Interviewer: The target is a PRC-barrel domain-containing protein from Bacteria division Kazan-3B-28: MLKAISEVVGSRLVDLDKSQTIGEVVNWVVNPDDRRLSAVVVRVAGLFGKTMVVTTTDIIEYGPRMVVVKNQLSVVAPEEVAGMPKLLRSKFRLIGGRVETKSGRSLGQIEDIMFETTDSSLQKFYVKPSLLGLATRPDVIIGIDKVVRIEPRRIIVNDETGEPIAPAQTVTARV

The starting nanobody, numbered sequentially along its chain, is: QVQLQESGGGLVQPGGSLRLSCAASGTLFSRKLLGWYRQAPGKERELVASINFSNSTNYAESVEGRFTISRDNVKNTLYLQMNSLKPEDTAMYYCRDPLEESWGQGTQVTVSS

In silico complex, binder last:
């Protein structure tokens, strides 16, 4: 099932065994090399000021405004997860990041990202074209197959990405 | 908020069956994570069965193969069909939406000869 990352932030963190809310998702962590969500960053009652994470392998389910784990043991310090401190220091901020082709053409900014909930793989980038001084284009959806590289504040896509789609060629299309 | 009302408990002999019901007011049960929990005297509450947004089900090992959780979206009702009941199934049974703050009164199931 595809889910938007924007729906995950602000979700309640739910302990299934105790049927109770134990915290809130405040951020996410991406691994740019395997193109998956690695974890969510959570705030848990009683752990104020500490960065805590839940790895995506410990997430049972993504619901409407909720993330479900079996129990509170799934909430761990980043140091307990191999490579997690390094990913956190990379300070990825893909939402609002730039979308550029390999040749440097700008396609706009990432508005949202869809991922597959069963394997946490990134699937689609929703891109809002720039409004500054240029004729606007419709929002575009860029599949992960077009992505060459994921960087902290941008993604690089193949040069053919974002070329005009024939359906708007001013042929007198009906509906 | 959703208010959940459990019913269908009772006294039954070992090997018997019961069907618990959970009715909701105020919202539809479709596309919700819902569960049945139980608490025997002197024990902690435990998850018995859950049903997720895609109707995938999960069961405690102690009840798997004997209990069936289901949802009727027309009647807006959650069910627990309990077959082959054993004395250790004796408990207060609760229907839950984990986003709710409070537990209901539950429905008592007693399995004795």
């Amino acid at each position: 099932m595809l889910k938007a990352i924007s729906e995950v932030v602000g979700s309640r963190l739910v302990d299934l065994d105790k049927s109770q809310t134990i915290g809130e998702v405040v951020n996410w962590v991406v691994n740019p090399d395997d193109r998956r969500l690695s974890a969510v960053v959570v705030r848990v009652a009683g752990l104020f000021g500490k960065t805590m994470v839940v790895t995506t392998t410990d997430i049972i389910e993504y619901g409407p405004r909720m993330v479900v784990v079996k129990n509170q043991l799934s909430v761990v310090a980043p140091e307990e997860v191999a490579g997690m401190p390094k990913l956190l220091r990379s300070k990825f901020r893909l939402i609002g990041g730039r979308v550029e082709t390999k040749s440097g053409r700008s396609l706009g900014q990432i508005e949202d990202i869809m991922f597959e909930t069963t394997d946490s793989s990134l699937q689609k980038f929703y891109v809002k074209p720039s409004l500054l001084g240029l004729a606007t284009r419709p929002d575009v959806i860029i599949g992960i197959d077009k992505v060459v590289r994921i960087e902290p504040r941008r993604i690089i896509v193949n040069d053919e990405t974002g070329e005009p789609i024939a359906p708007a060629q001013t042929v007198t299309a009906r509906v | 908020q959703v208010q959940l009302q459990e019913s269908g408990g009772g006294l039954v002999q070992p090997g018997g069956s019961l069907r618990l019901s959970c009715a909701a007011s105020g919202t539809l049960f479709s596309r919700k994570l819902l569960g049945w929990y139980r608490q025997a005297p002197g024990k902690e509450r435990e998850l018995v069965a859950s049903i997720n947004f895609s109707n995938s089900t999960n069961y405690a090992e102690s009840v798997e193969g004997r209990f069936t959780i289901s949802r009727d979206n027309v009647k807006n009702t959650l069910y627990l069909q309990m077959n082959s009941l054993k004395p250790e199934d004796t408990a207060m049974y609760y229907c839950r939406d984990p986003l709710e703050e409070s537990w209901g009164q539950g429905t008592q199931v007693t399995v004795s000869s």

Where do they meet?

Designer: On several target strands and adjoining loops. The binder's Leu33 and Phe53 cover a patch around target Met66, its Asn52 lies against target Glu61, and its CDR3 and framework surround target Leu16 and Ser19. All structures and outcomes here reflect a model's predictions, not laboratory measurements.

Interviewer: What happens with L33T and F53W?

Designer: The variant ranks lower than the parent sequence, our best design so far. Leu33 in CDR1 touches target Met66 and Val68, while Phe53 in CDR2 covers target Glu61, Gly63, Pro64 and Met66. No reliable pose emerges, but threonine may be too small or tryptophan too bulky.

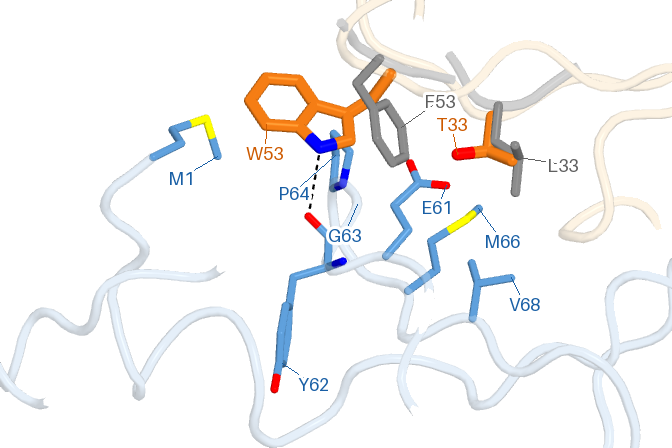
F53W and L33T near target Glu61, Pro64, Met66 and Val68, with old side chains gray, new ones orange and target residues blue. The close-ups each come from a single predicted structure, whose polar contacts are dashed; the text follows the consensus of the predictions, so the two can differ.

Interviewer: And D97E, P98W and L99I in CDR3?

Designer: Predicted affinity falls. Asp97 only grazes target Ser19, but Pro98 rests on target Val14 and Ser19, and Leu99 on target Arg12 and Met66. The new placement is uncertain; tryptophan might crowd the loop.

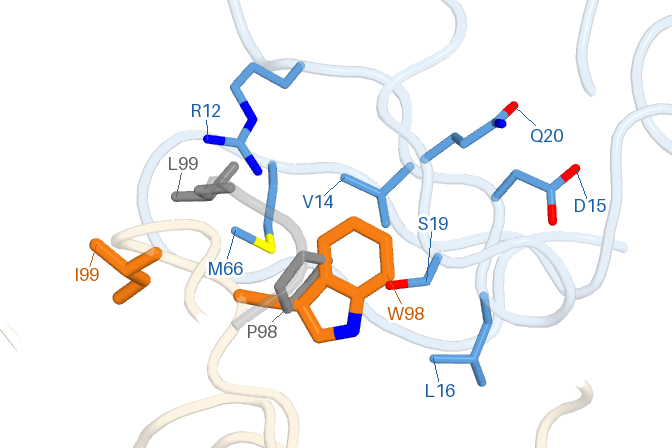
P98W and L99I near target Arg12, Val14, Ser19 and Met66.

Interviewer: How about S50N with F53R?

Designer: The pair is predicted to be very harmful. Ser50 in CDR2 skims target Leu16, and arginine puts a charge where Phe53 meets a largely nonpolar patch. That mismatch is plausible, though the model cannot place this variant confidently.

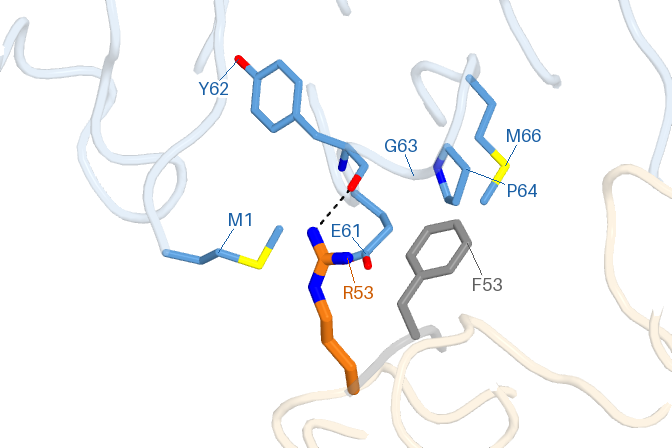
F53R near target Glu61, Gly63, Pro64 and Met66.

Interviewer: What do N52L and N58S do in CDR2?

Designer: Predicted affinity rises, making this the parent sequence. Leu52 lies against target Glu61 as asparagine did, and Ser58 gives up a faint touch on target Leu16. The binder's Ser54 gains backbone and side-chain hydrogen bonds to Glu61, although its Leu33 loses target Met66. The loop may settle better, but neither edit can be credited alone.

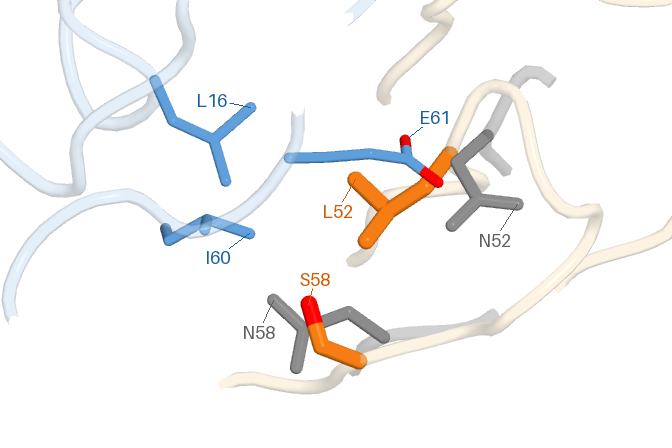
N52L and N58S with target Leu16, Ile60 and Glu61.

Interviewer: What about S50D and D97F?

Designer: Predicted affinity decreases sharply. The original residues just brush target Leu16 and Ser19, respectively. With no dependable pose, I can only suggest that aspartate's charge sits poorly beside leucine, or that phenylalanine distorts CDR3.

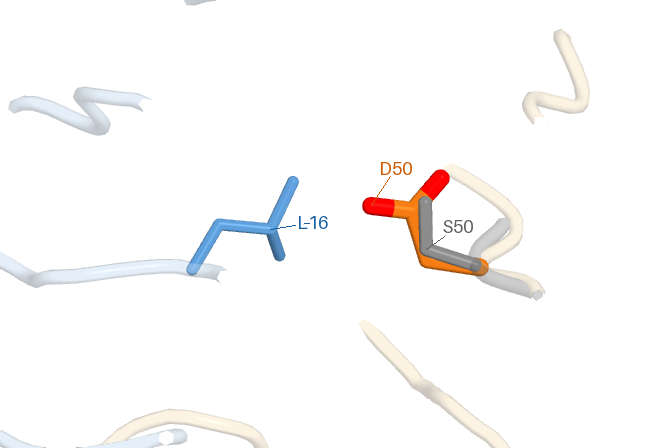
S50D near target Leu16, with the variant overlaid on the earlier design's pose.

Interviewer: Suppose we combine L33S, L52H and F53K?

Designer: That ranks far lower, with no clear binding position. Leu33 now touches target Leu16 and Val68, and Leu52 and Phe53 flank target Glu61. Making all three more polar probably removes too much hydrophobic packing.

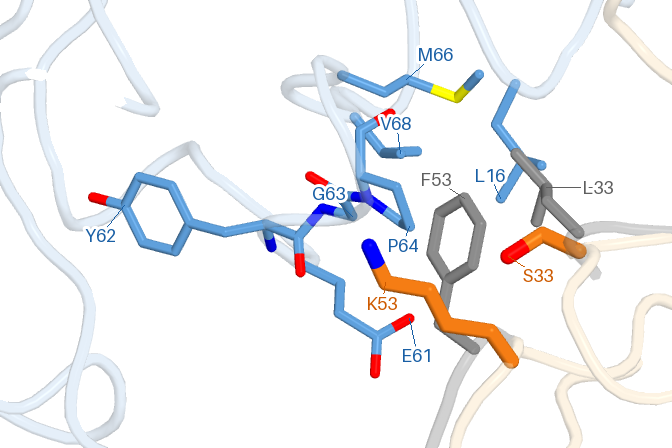
F53K and L33S near target Leu16, Glu61, Met66 and Val68, overlaid on the earlier design's pose.

Interviewer: And L33Y with S54P?

Designer: They are predicted to diminish binding greatly. Tyrosine may not fit Leu33's space beside target Leu16 and Val68. Proline lacks both the hydroxyl and the backbone NH that serine can offer target Glu61. The structure is too uncertain to tell which matters.

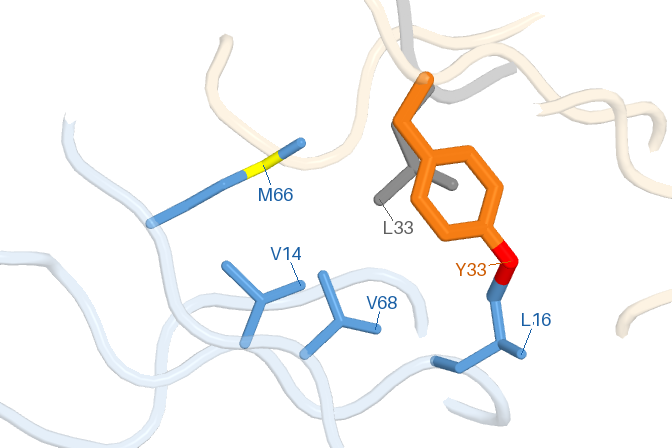
L33Y near target Val14, Leu16, Met66 and Val68.

Interviewer: How do L52S and F53Y fare?

Designer: Predicted affinity falls steeply. Serine offers target Glu61 less packing surface than leucine, and tyrosine adds a hydroxyl to the ring covering target Pro64 and Met66. Either could hurt, but the pose is unresolved.

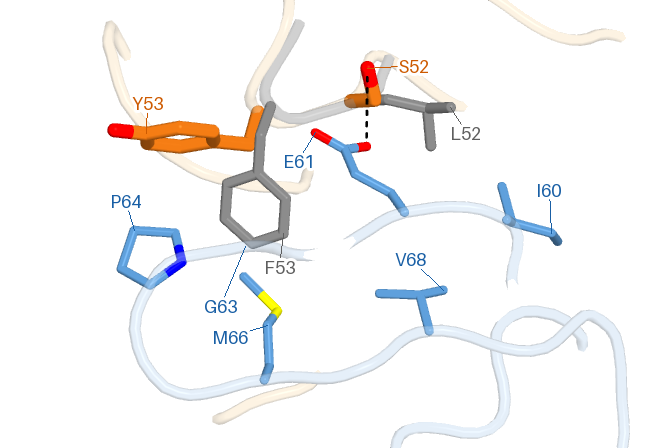
F53Y and L52S near target Ile60, Glu61, Pro64 and Met66.

Interviewer: What comes of R31L, S50A and L99Q?

Designer: They are predicted to boost binding, and all three enter the parent sequence. Position 31 in CDR1 makes no lasting contact either way. Ala50 packs against target Leu16, which serine only skimmed, and a methyl group plausibly suits that greasy neighbor. Gln99 keeps target Met66 but lets go of Arg12, while the binder's Leu33 regains Met66. Each edit's share is unknown.

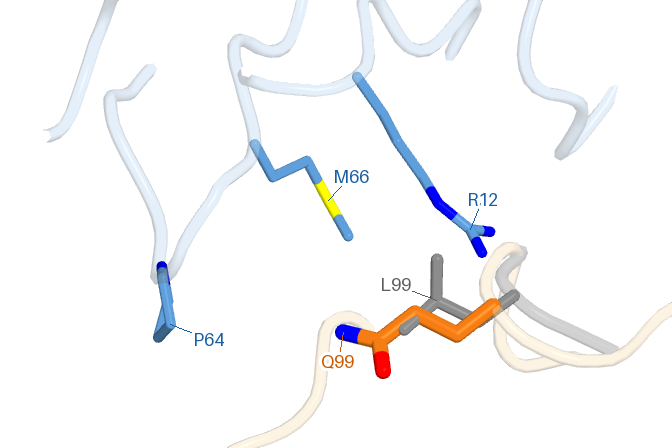
L99Q near target Arg12, Pro64 and Met66.

Interviewer: And A50S with Q99F?

Designer: This ranks lower. Ser50 still meets target Leu16, and Phe99 reaches target Arg12 as well as Met66, so the contacts don't explain the decline.

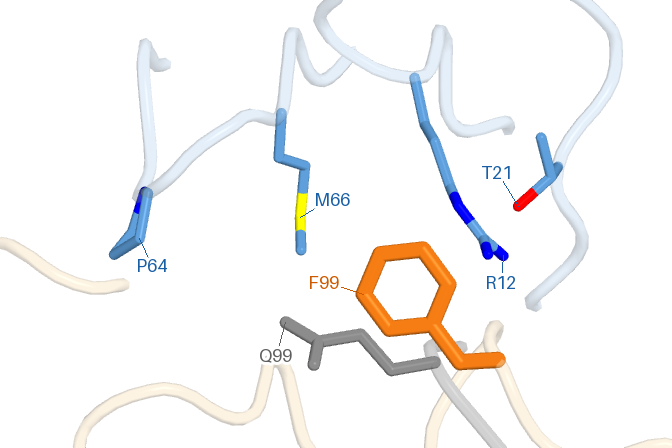
Q99F near target Arg12, Thr21, Pro64 and Met66.

Interviewer: What about L33I and F53Y?

Designer: Predicted affinity decreases. Ile33 keeps target Met66 and Val68 but loses Leu16. Tyr53 retains the backbone hydrogen bond to target Glu61, yet packs only against Pro64, dropping Glu61, Gly63 and Met66. Even these conservative swaps appear to loosen the fit when combined.

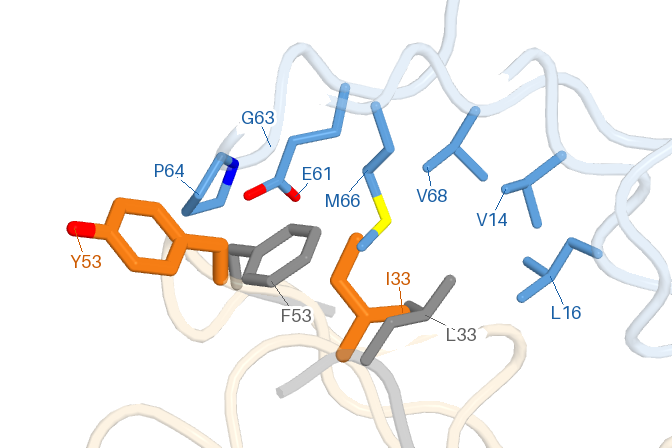
F53Y and L33I near target Leu16, Glu61, Pro64, Met66 and Val68.

Interviewer: What do N55G and R96H bring?

Designer: They are predicted to be helpful, and both join the parent sequence. Position 55 in CDR2 has no steady target contact before or after. His96 keeps a hydrogen bond to target Ser19 but sheds arginine's packing and its bond to that residue's backbone. The binder's Pro98 gains backbone hydrogen bonds with target Thr21. Perhaps the shorter histidine lets CDR3 approach, though glycine may contribute.

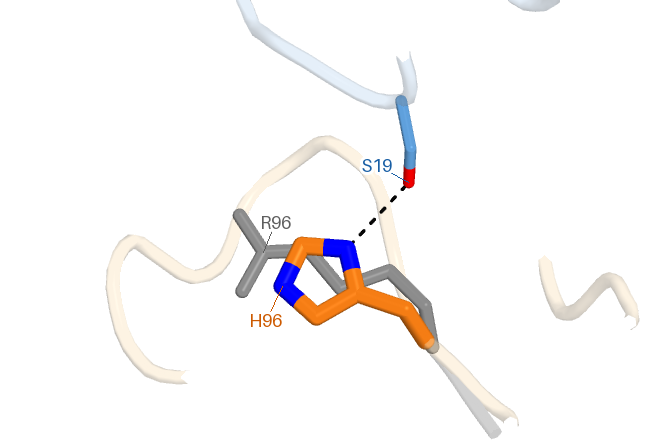
R96H beside target Ser19.

Interviewer: How about H96R, P98A and E100T?

Designer: The set is predicted to be harmful. Arg96 recovers its contacts with target Ser19, and position 100 stays disengaged. Ala98 trades proline's contacts with target Val14, Ser19, Gln20 and Thr21 for a backbone hydrogen bond to Arg12. The binder's Glu101 gains a salt bridge to Arg12, but its Leu33 loses target Met66 and its Ala50 loses target Leu16. That lost packing may outweigh the polar gains.

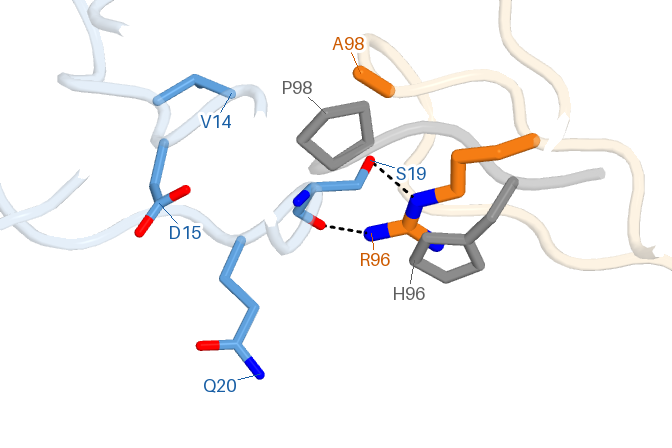
P98A and H96R near target Val14, Asp15, Ser19 and Gln20.

Interviewer: And A50S with F53R?

Designer: It ranks far lower, without a trustworthy pose. Both edits put polar groups where the parent sequence packs nonpolar ones, against target Leu16 and around Met66, which probably suits neither patch.

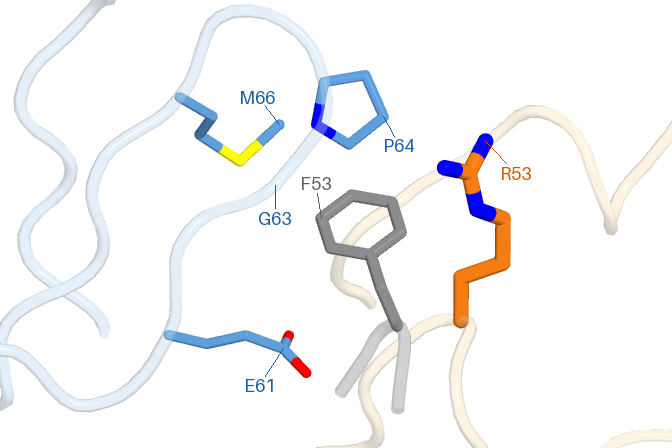
F53R near target Glu61, Gly63, Pro64 and Met66, overlaid on the earlier design's pose.

Interviewer: What about K32H and P98A?

Designer: They are predicted to be harmless, ranking about level, so the parent sequence stays. Position 32 in CDR1 remains uninvolved. Ala98 again loses proline's contacts, instead bonding through its backbone to target Arg12 and touching Met66. The binder's Tyr37 adds target Lys18, and its Phe53 adds target Tyr62 and Val68, possibly compensating. Proline therefore looks replaceable here.

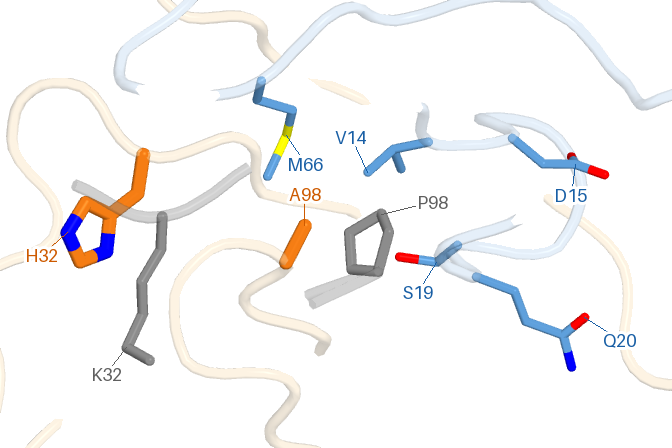
P98A and K32H with target Val14, Ser19, Gln20 and Met66.

Interviewer: Which design is best overall?

Designer: The one carrying R31L, S50A, N52L, N55G, N58S, R96H and L99Q, which ranks far higher than the start and has a confidently predicted interface: QVQLQESGGGLVQPGGSLRLSCAASGTLFSLKLLGWYRQAPGKERELVAAILFSGSTSYAESVEGRFTISRDNVKNTLYLQMNSLKPEDTAMYYCHDPQEESWGQGTQVTVSS

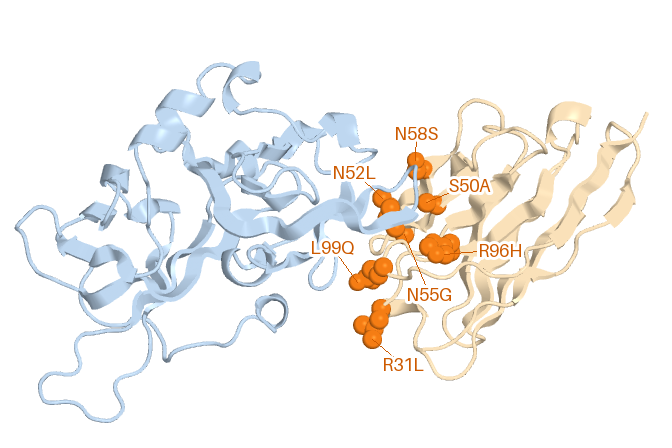
The final complex, with the target pale blue, the binder pale orange and side chains differing from the start as orange spheres.

Interviewer: So what does this target want?

Designer: The predictions favor hydrophobic cover for its Leu16, Pro64, Met66 and Val68, supplied by the binder's Leu33, Phe53 and small Ala50. At target Glu61, they favor leucine at binder position 52 and a hydrogen-bonding serine at 54. In CDR3, they favor His96 bonding to target Ser19, proline or alanine at 98, and Gln99 beside target Met66. Framework Tyr37, Leu47 and Trp103 support the interface around target Leu16 and Ser19, though no trial varies them.

Every variant altering Leu33 or Phe53 ranks lower, so avoid charge or changes of shape there, along with polar residues at 50 and proline at 54. Because the edits always come in groups, these preferences remain inferences.